Changing an antibody Fv against a phage ABA sandwich domain-containing protein

The target is a bacterial phage ABA sandwich domain-containing protein: MTNTPYSVWIEAEQWEQLWNEDDDNTGVVVRFEGGSEWMATFFTYQNIFSMAKKNEETGECLRGSYFWASEMILVRKVTRIDIEVVIKNLLADGTFESVFKLCED

The starting Fv, with each chain numbered sequentially: VH: QVQLVQSGAEVKKPGASVKVSCKASGYSSRLAMLHWVRQAPGQGLEWMGYILTMFGHTKYNEKFKGKATMTSDTSASTAYMELSSLRSDDTAVYYCARSNIWTGAKLHYWGQGTTVTVSS VL: DIVMTQSPSTLSASVGDRVTITCKASQSGVKALAWYQQKPGKAPKLLISDATKLESGVPSRFSGSGSGTEFTLTISSLQPDDFATYFCQQLTYSPTTFGQGTKLEIK

The two are predicted to dock like this:
Amino acid sequence: MTNTPYSVWIEAEQWEQLWNEDDDNTGVVVRFEGGSEWMATFFTYQNIFSMAKKNEETGECLRGSYFWASEMILVRKVTRIDIEVVIKNLLADGTFESVFKLCED
Amino acid sequence: QVQLVQSGAEVKKPGASVKVSCKASGYSSRLAMLHWVRQAPGQGLEWMGYILTMFGHTKYNEKFKGKATMTSDTSASTAYMELSSLRSDDTAVYYCARSNIWTGAKLHYWGQGTTVTVSS
Amino acid sequence: DIVMTQSPSTLSASVGDRVTITCKASQSGVKALAWYQQKPGKAPKLLISDATKLESGVPSRFSGSGSGTEFTLTISSLQPDDFATYFCQQLTYSPTTFGQGTKLEIK
């Protein structure tokens, strides 16, 4: 897995408006040459607080008393470069499969 | 193989709304882009937008913002498209169509279409 | 929005004929182009992707060519099953847009 070629798909790159690299979240899918696809959601640290404040207004998650997401990765900034650096590091230290979830058919 | 089955034909009066459903079967992949395409009588195809079923994100053709609302229920493998404030020129066949995240808007799988007729 | 203009709007042909349908983009730079076949009362069917790539299960008599602003769909020897309406779709610019269609009729 560490040396297997892969592609990175970033949900935010499909948006019409530019995302805020300091305060946003996006889905990320990694596809390896063997065909396996793995997903996680990247959040900026700032975005966790922004989401909690939004939830206070909408009522979600007990009005922002908690926040959760499946396969969550927290980053300082959420750019393609930052995401790719994290993926490379998780592959190199052998933790990728415990952090990303395999997308099964 | 993926099959998309849409809800039945609707006849509505101007000012009403309609919600069309699109149920997917024959697959379990969670990385789908579900598109909606309109075809008015005797006319060509218009892309309305998509929903990323795994992530819930939507992208609308600007022409349909405020007119169409796309949602999904992943537990039921069903997507919905609601048209509001119907007018006679909303009369059309509405298709759902599916691609995956890597192929963009290449529409490999299509529902059978749902005819919406808006008349007084 | 990119306008895709197809020509001709209607084409009459006989079984065995070679037919060509043209799709022209209102702006240069279109790279991703698809062709669809639609029979009356049916959903469209994808034939060609990326201007030239034949989709699985599509007969080899169908071919696509072109780049930039002008693209063609060719049927080398027309069969009875080929009488339908054909649409191009550009996928390079948002929103994705379709041509107005070319109806291929039996002569």

All structures and binding effects described here are computed predictions, and none has been measured.

1. The first mutant is light Y93S/S94A, in CDR-L3, where Y93 has no steady target contact and S94 only grazes target E16. Predicted affinity is higher, and this becomes the parent. The pose shifts: light A94 and heavy Y50 settle against target W15, and heavy R30 hydrogen-bonds to the target E104 backbone, while heavy F55 leaves target W9 and E11. The smaller side chains may let the Fv seat better, though neither change is tested alone.

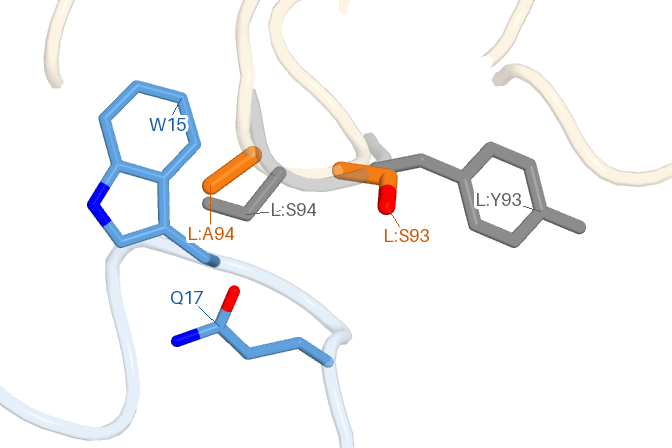
Light Y93S/S94A near target W15 and Q17, with the old binder laid onto the new pose (old side chains gray, new orange, target blue). The close-ups each come from a single predicted structure, whose polar contacts are dashed; a bond that most other predictions lack is treated as absent in the text.

2. Heavy L31V/I101L alters two neighbors of target V29. Heavy L31 also touches target E37 and C103, while heavy I101 lies against target W9 and makes a backbone hydrogen bond to it. The predicted loss is large, and no reliable pose emerges, so contacts cannot say which change is responsible.

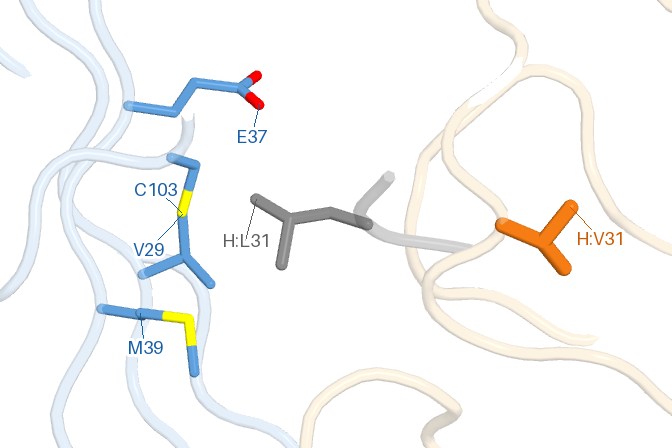
Heavy L31V, laid onto the parent's pose, near target V29, E37, M39 and C103.

3. Heavy Y50V/F55L replaces two CDR-H2 aromatics. Y50 hydrogen-bonds to target E11 and touches target W15, and F55 covers target G27, V29 and M39. The mutant is predicted to bind more weakly. Of those partners, heavy V50 keeps only W15 and heavy L55 only M39. Both the missing hydroxyl and the reduced nonpolar cover could contribute.

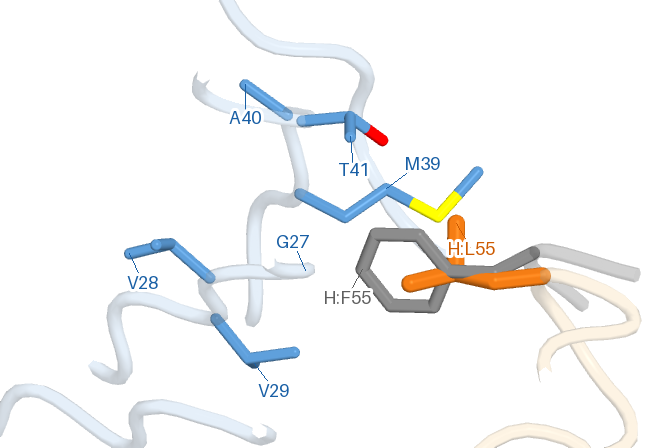
Heavy F55L among target G27, V29, M39 and T41.

4. Heavy F55L alone removes the ring over target G27, V29 and M39. It ranks far worse than the parent. The leucine reaches target M39 and A40 but leaves G27 and V29. Glycine has no side chain, so a flat ring probably covers that stretch of strand better than a branched group can.

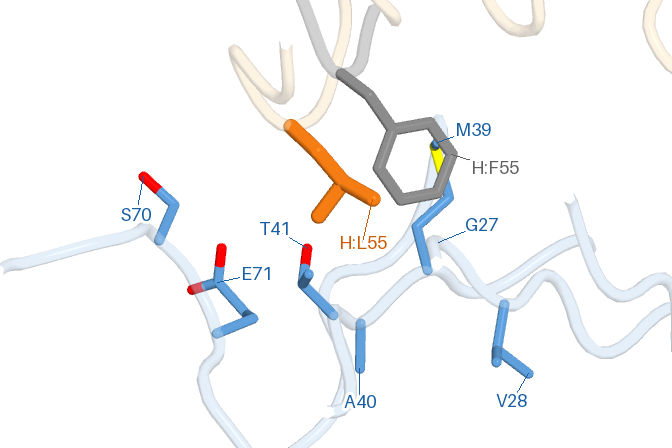
Heavy F55L beside target G27, M39, A40 and T41.

5. Heavy W102I changes the CDR-H3 tryptophan that spans target S7, V8, W9, V29 and R31 and hydrogen-bonds to target E37. Predicted affinity is much lower, with no dependable pose. The likely reason is that isoleucine offers neither the indole's broad face nor its NH donor.

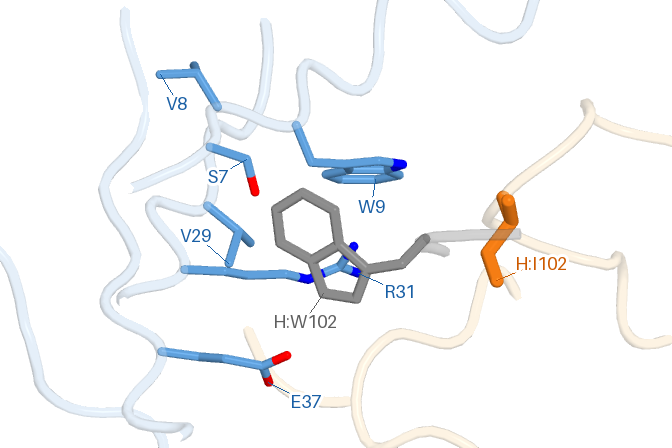
Heavy W102I with target S7, V8, W9, V29, R31 and E37.

6. This mutant pairs heavy I101V with light T92K. Heavy I101 touches target W9 and V29, and light T92 rests on target E16, bonded backbone to backbone. Predicted affinity is about the same, so the parent stays. Heavy V101 loses V29 but keeps its packing and backbone bond with W9, while light K92 retains E16 and adds a backbone bond to target Q17. Contacts made through the backbone may explain the tolerance.

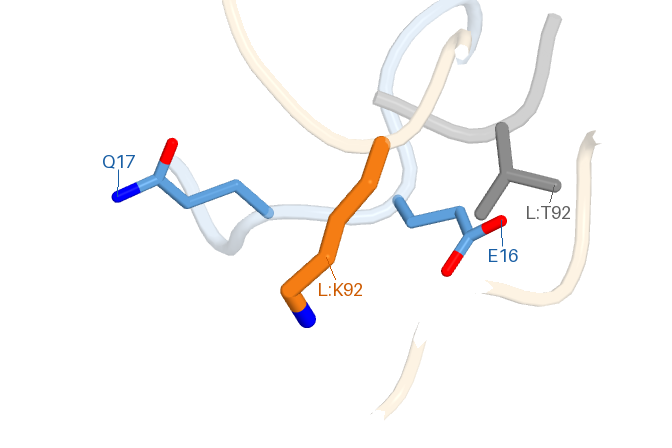
Light T92K next to target E16 and Q17.

7. Heavy L52F comes with light T96R. Heavy L52 sits against target W9 and E11, and light T96 against target W15. The modelled interaction gets much weaker. Heavy F52 keeps the same partners, but light R96 trades W15 for target Q14, and light T92 loses its hold on target E16. Added bulk or charge may disturb the fit, but the two changes cannot be separated.

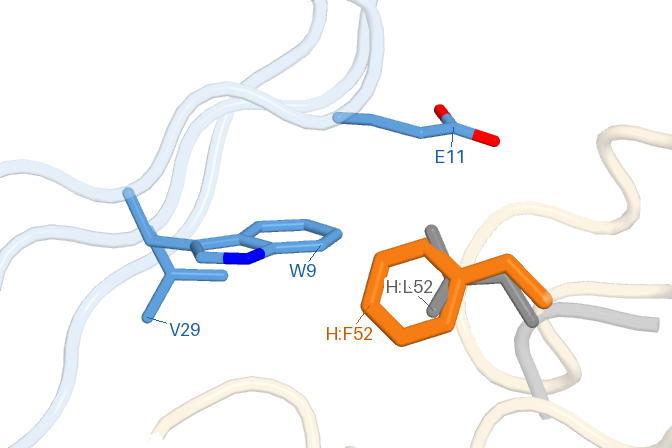
Heavy L52F near target W9, E11 and V29.

8. Heavy L52N puts an amide where leucine meets target W9 and E11. The result is a large predicted loss, and the Fv cannot be placed with confidence. Asparagine is close to leucine in size, which suggests that nonpolar character matters beside the target's tryptophan.

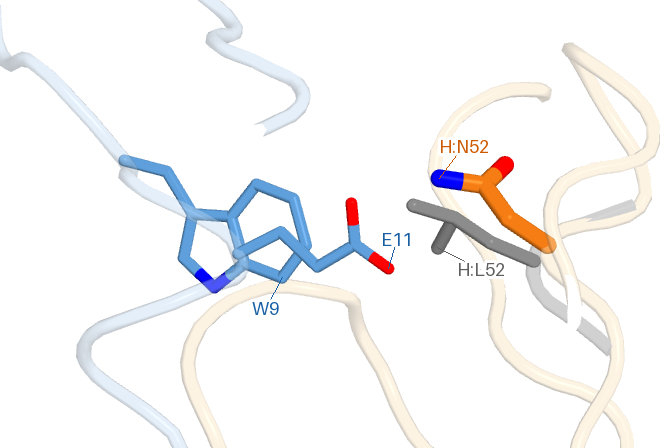
Heavy L52N, laid onto the parent's pose, beside target W9 and E11.

9. Heavy F55L/I101V shrinks the ring over target G27, V29 and M39 and the isoleucine on target W9 and V29. The mutant ranks worse. Neither new residue reaches V29, and heavy R30 loses target E104 and D105. Uncovering G27 and V29 again looks costly, though the contacts do not explain why both double mutants containing heavy F55L suffer less than the single.

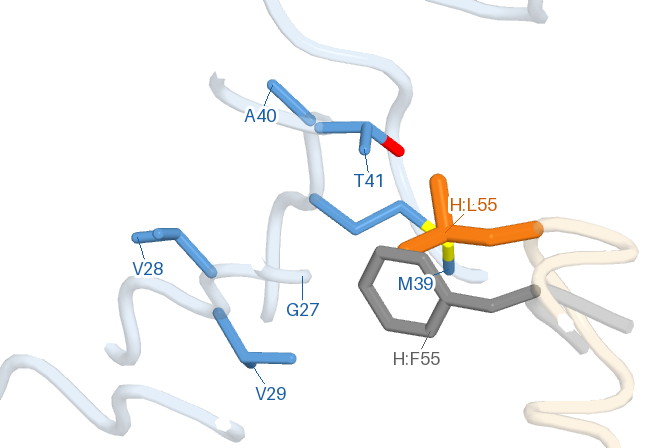
Heavy F55L with target G27, V29, M39 and A40.

10. Heavy S28T adds a methyl group to a CDR-H1 serine that just brushes target D105. This is predicted to bind more tightly and becomes the parent. The threonine's contact with D105 is equally faint, so the contacts offer no explanation.

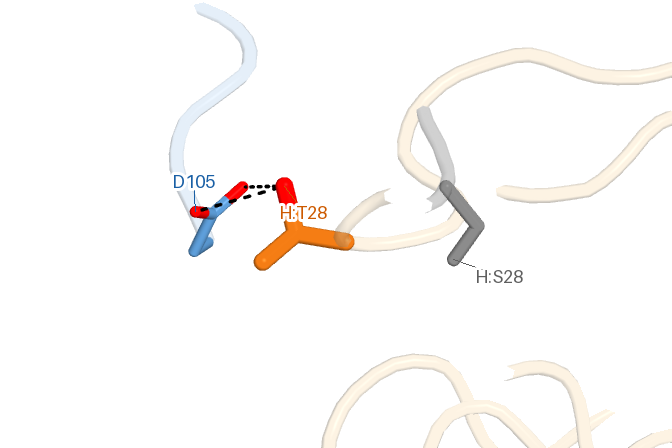
Heavy S28T near target D105.

11. Heavy L31V, now by itself, shortens the leucine touching target V29, E37 and C103. The modelled interaction gets stronger, and the change is carried forward. Valine keeps only V29, so the benefit may come from an easier fit of the loop. In hindsight, this points to heavy I101L, or the combination, as the problem in mutant 2, although that parent lacks heavy S28T.

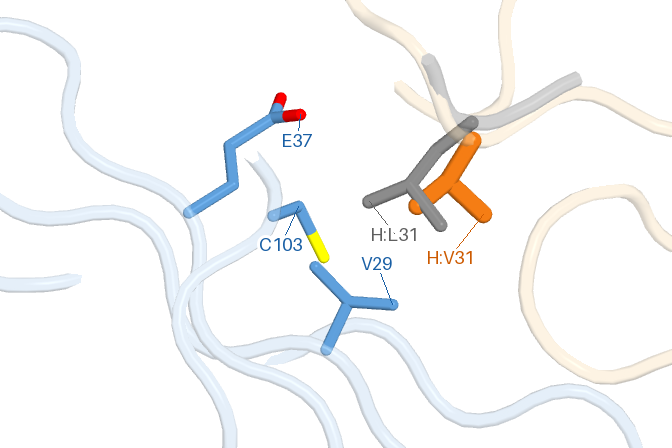
Heavy L31V beside target V29, E37 and C103.

12. Heavy H57S/W102I replaces the histidine that hydrogen-bonds to target E11 and T41, along with the tryptophan lying across target W9, V29 and their neighbors. Predicted affinity is far lower, and the pose is uncertain. Going by mutant 5, losing the tryptophan could be enough to account for this.

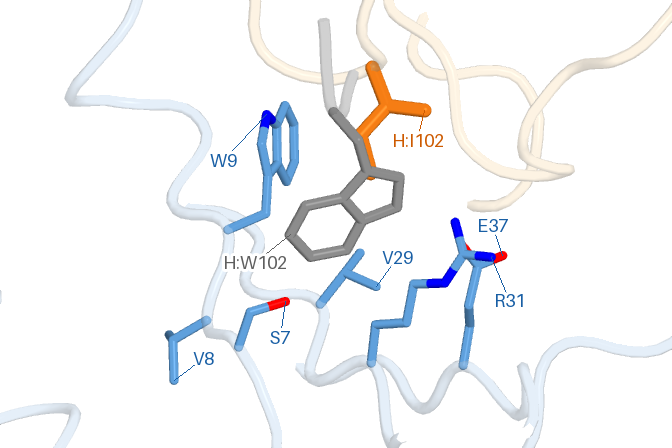
Heavy W102I near target W9, V29, R31 and E37.

13. In heavy M54K/A105F, the original methionine contacts target M39 and C103, and the alanine skims target Q14. There is a predicted loss. Heavy F105 reaches target W15, but heavy K54 keeps only M39, and heavy R30 loses its salt bridge to target D105 and approaches the like-charged target R31. A charge on this nonpolar patch may be unfavorable, though the added ring could also be responsible.

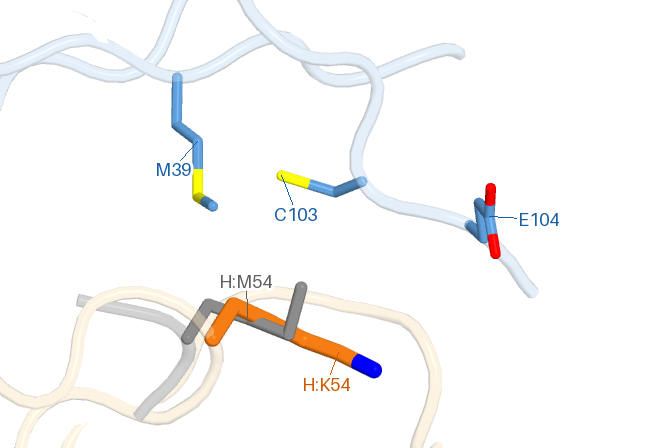
Heavy M54K with target M39, C103 and E104.

14. Heavy I101V/W102I trims adjacent CDR-H3 residues that both lean on target W9 and V29. The mutant ranks far worse and has no trustworthy pose. Since heavy I101V is tolerated in mutant 6, the missing indole is the likelier cause.

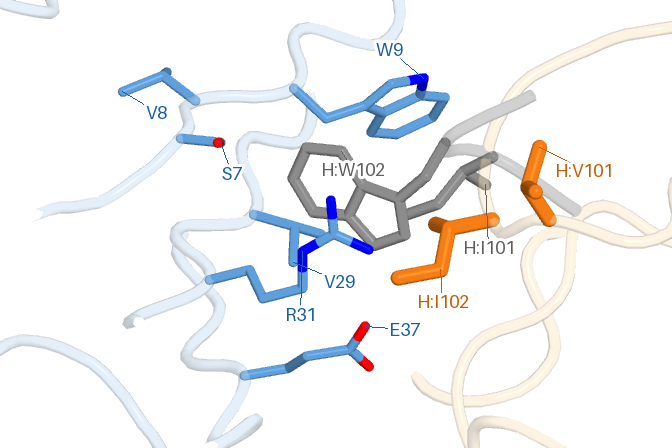
Heavy I101V/W102I, laid onto the parent's pose, near target W9, V29, R31 and E37.

15. Heavy H57S alone removes the imidazole bonded to target E11 and T41. Predicted affinity is essentially unchanged, and the parent is kept. Serine makes only a glancing contact with E11. The histidine's hydrogen bonds apparently add little, perhaps because water can satisfy the same groups.

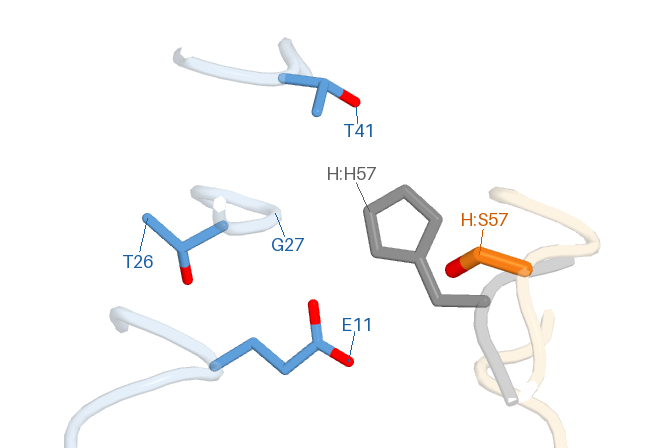
Heavy H57S among target E11, T26, G27 and T41.

16. Heavy W102V puts a small branched residue in place of the indole contacting target S7, V8, W9, V29, R31 and E37. It is predicted to bind much more weakly, with no well-defined pose. As with isoleucine, being hydrophobic does not seem to be enough here.

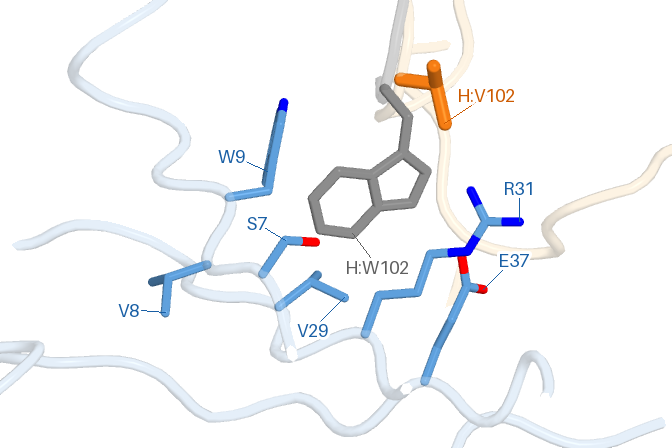
Heavy W102V with target S7, V8, W9, V29, R31 and E37.

17. Heavy S29L is paired with light L91F. The serine hydrogen-bonds to target E37, and the light-chain leucine grazes target Q14 and W15. Predicted affinity is lower. Heavy L29 only brushes target D105, light F91 finds no steady partner, and heavy M33 comes away from target W9 and Q14. The lost hydrogen bond and packing are plausible causes, but neither change is isolated.

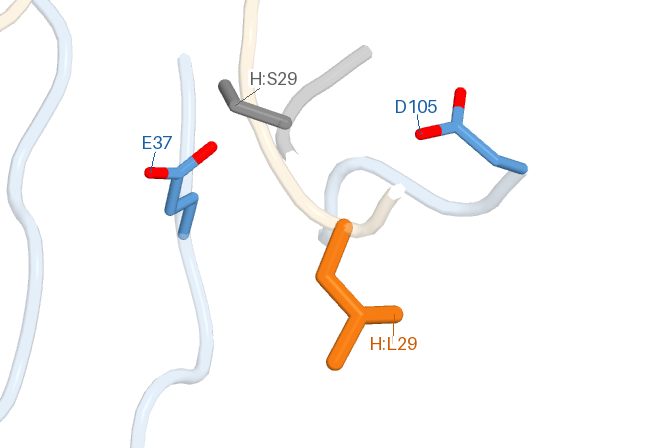
Heavy S29L near target E37 and D105.

The best design is mutant 11, which carries heavy S28T/L31V and light Y93S/S94A. It ranks far better than the starting Fv, and its interface is predicted with confidence.

Its sequence is: VH: QVQLVQSGAEVKKPGASVKVSCKASGYTSRVAMLHWVRQAPGQGLEWMGYILTMFGHTKYNEKFKGKATMTSDTSASTAYMELSSLRSDDTAVYYCARSNIWTGAKLHYWGQGTTVTVSS VL: DIVMTQSPSTLSASVGDRVTITCKASQSGVKALAWYQQKPGKAPKLLISDATKLESGVPSRFSGSGSGTEFTLTISSLQPDDFATYFCQQLTSAPTTFGQGTKLEIK

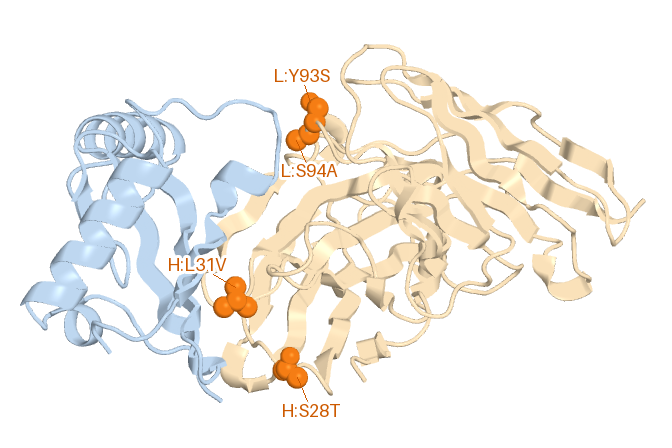
The whole final complex, with the target pale blue, the binder pale orange and side chains that differ from the start as orange spheres.

Against this target, the predictions favor aromatic and nonpolar cover over the strands bearing W9, G27, V29 and M39. The clearest preferences are tryptophan at heavy 102, which also hydrogen-bonds to target E37, phenylalanine at heavy 55, and a nonpolar residue such as leucine at heavy 52. Beside them, valine is favored over leucine at heavy 31, and heavy 101 appears to suit a beta-branched residue that keeps the backbone bond to target W9.

Around that core, the predictions favor threonine at heavy 28 and small residues at light 93 and 94, near target W15. Paired changes give more tentative support for keeping heavy S29, Y50 and M54 and light T96. Heavy 57 and light 92 appear to allow some variation.

The changes to avoid, by these predictions, are aliphatic replacements for heavy W102 or F55 and a polar residue at heavy 52. Added bulk combined with positive charge, as in heavy M54K/A105F or heavy L52F with light T96R, is also disfavored.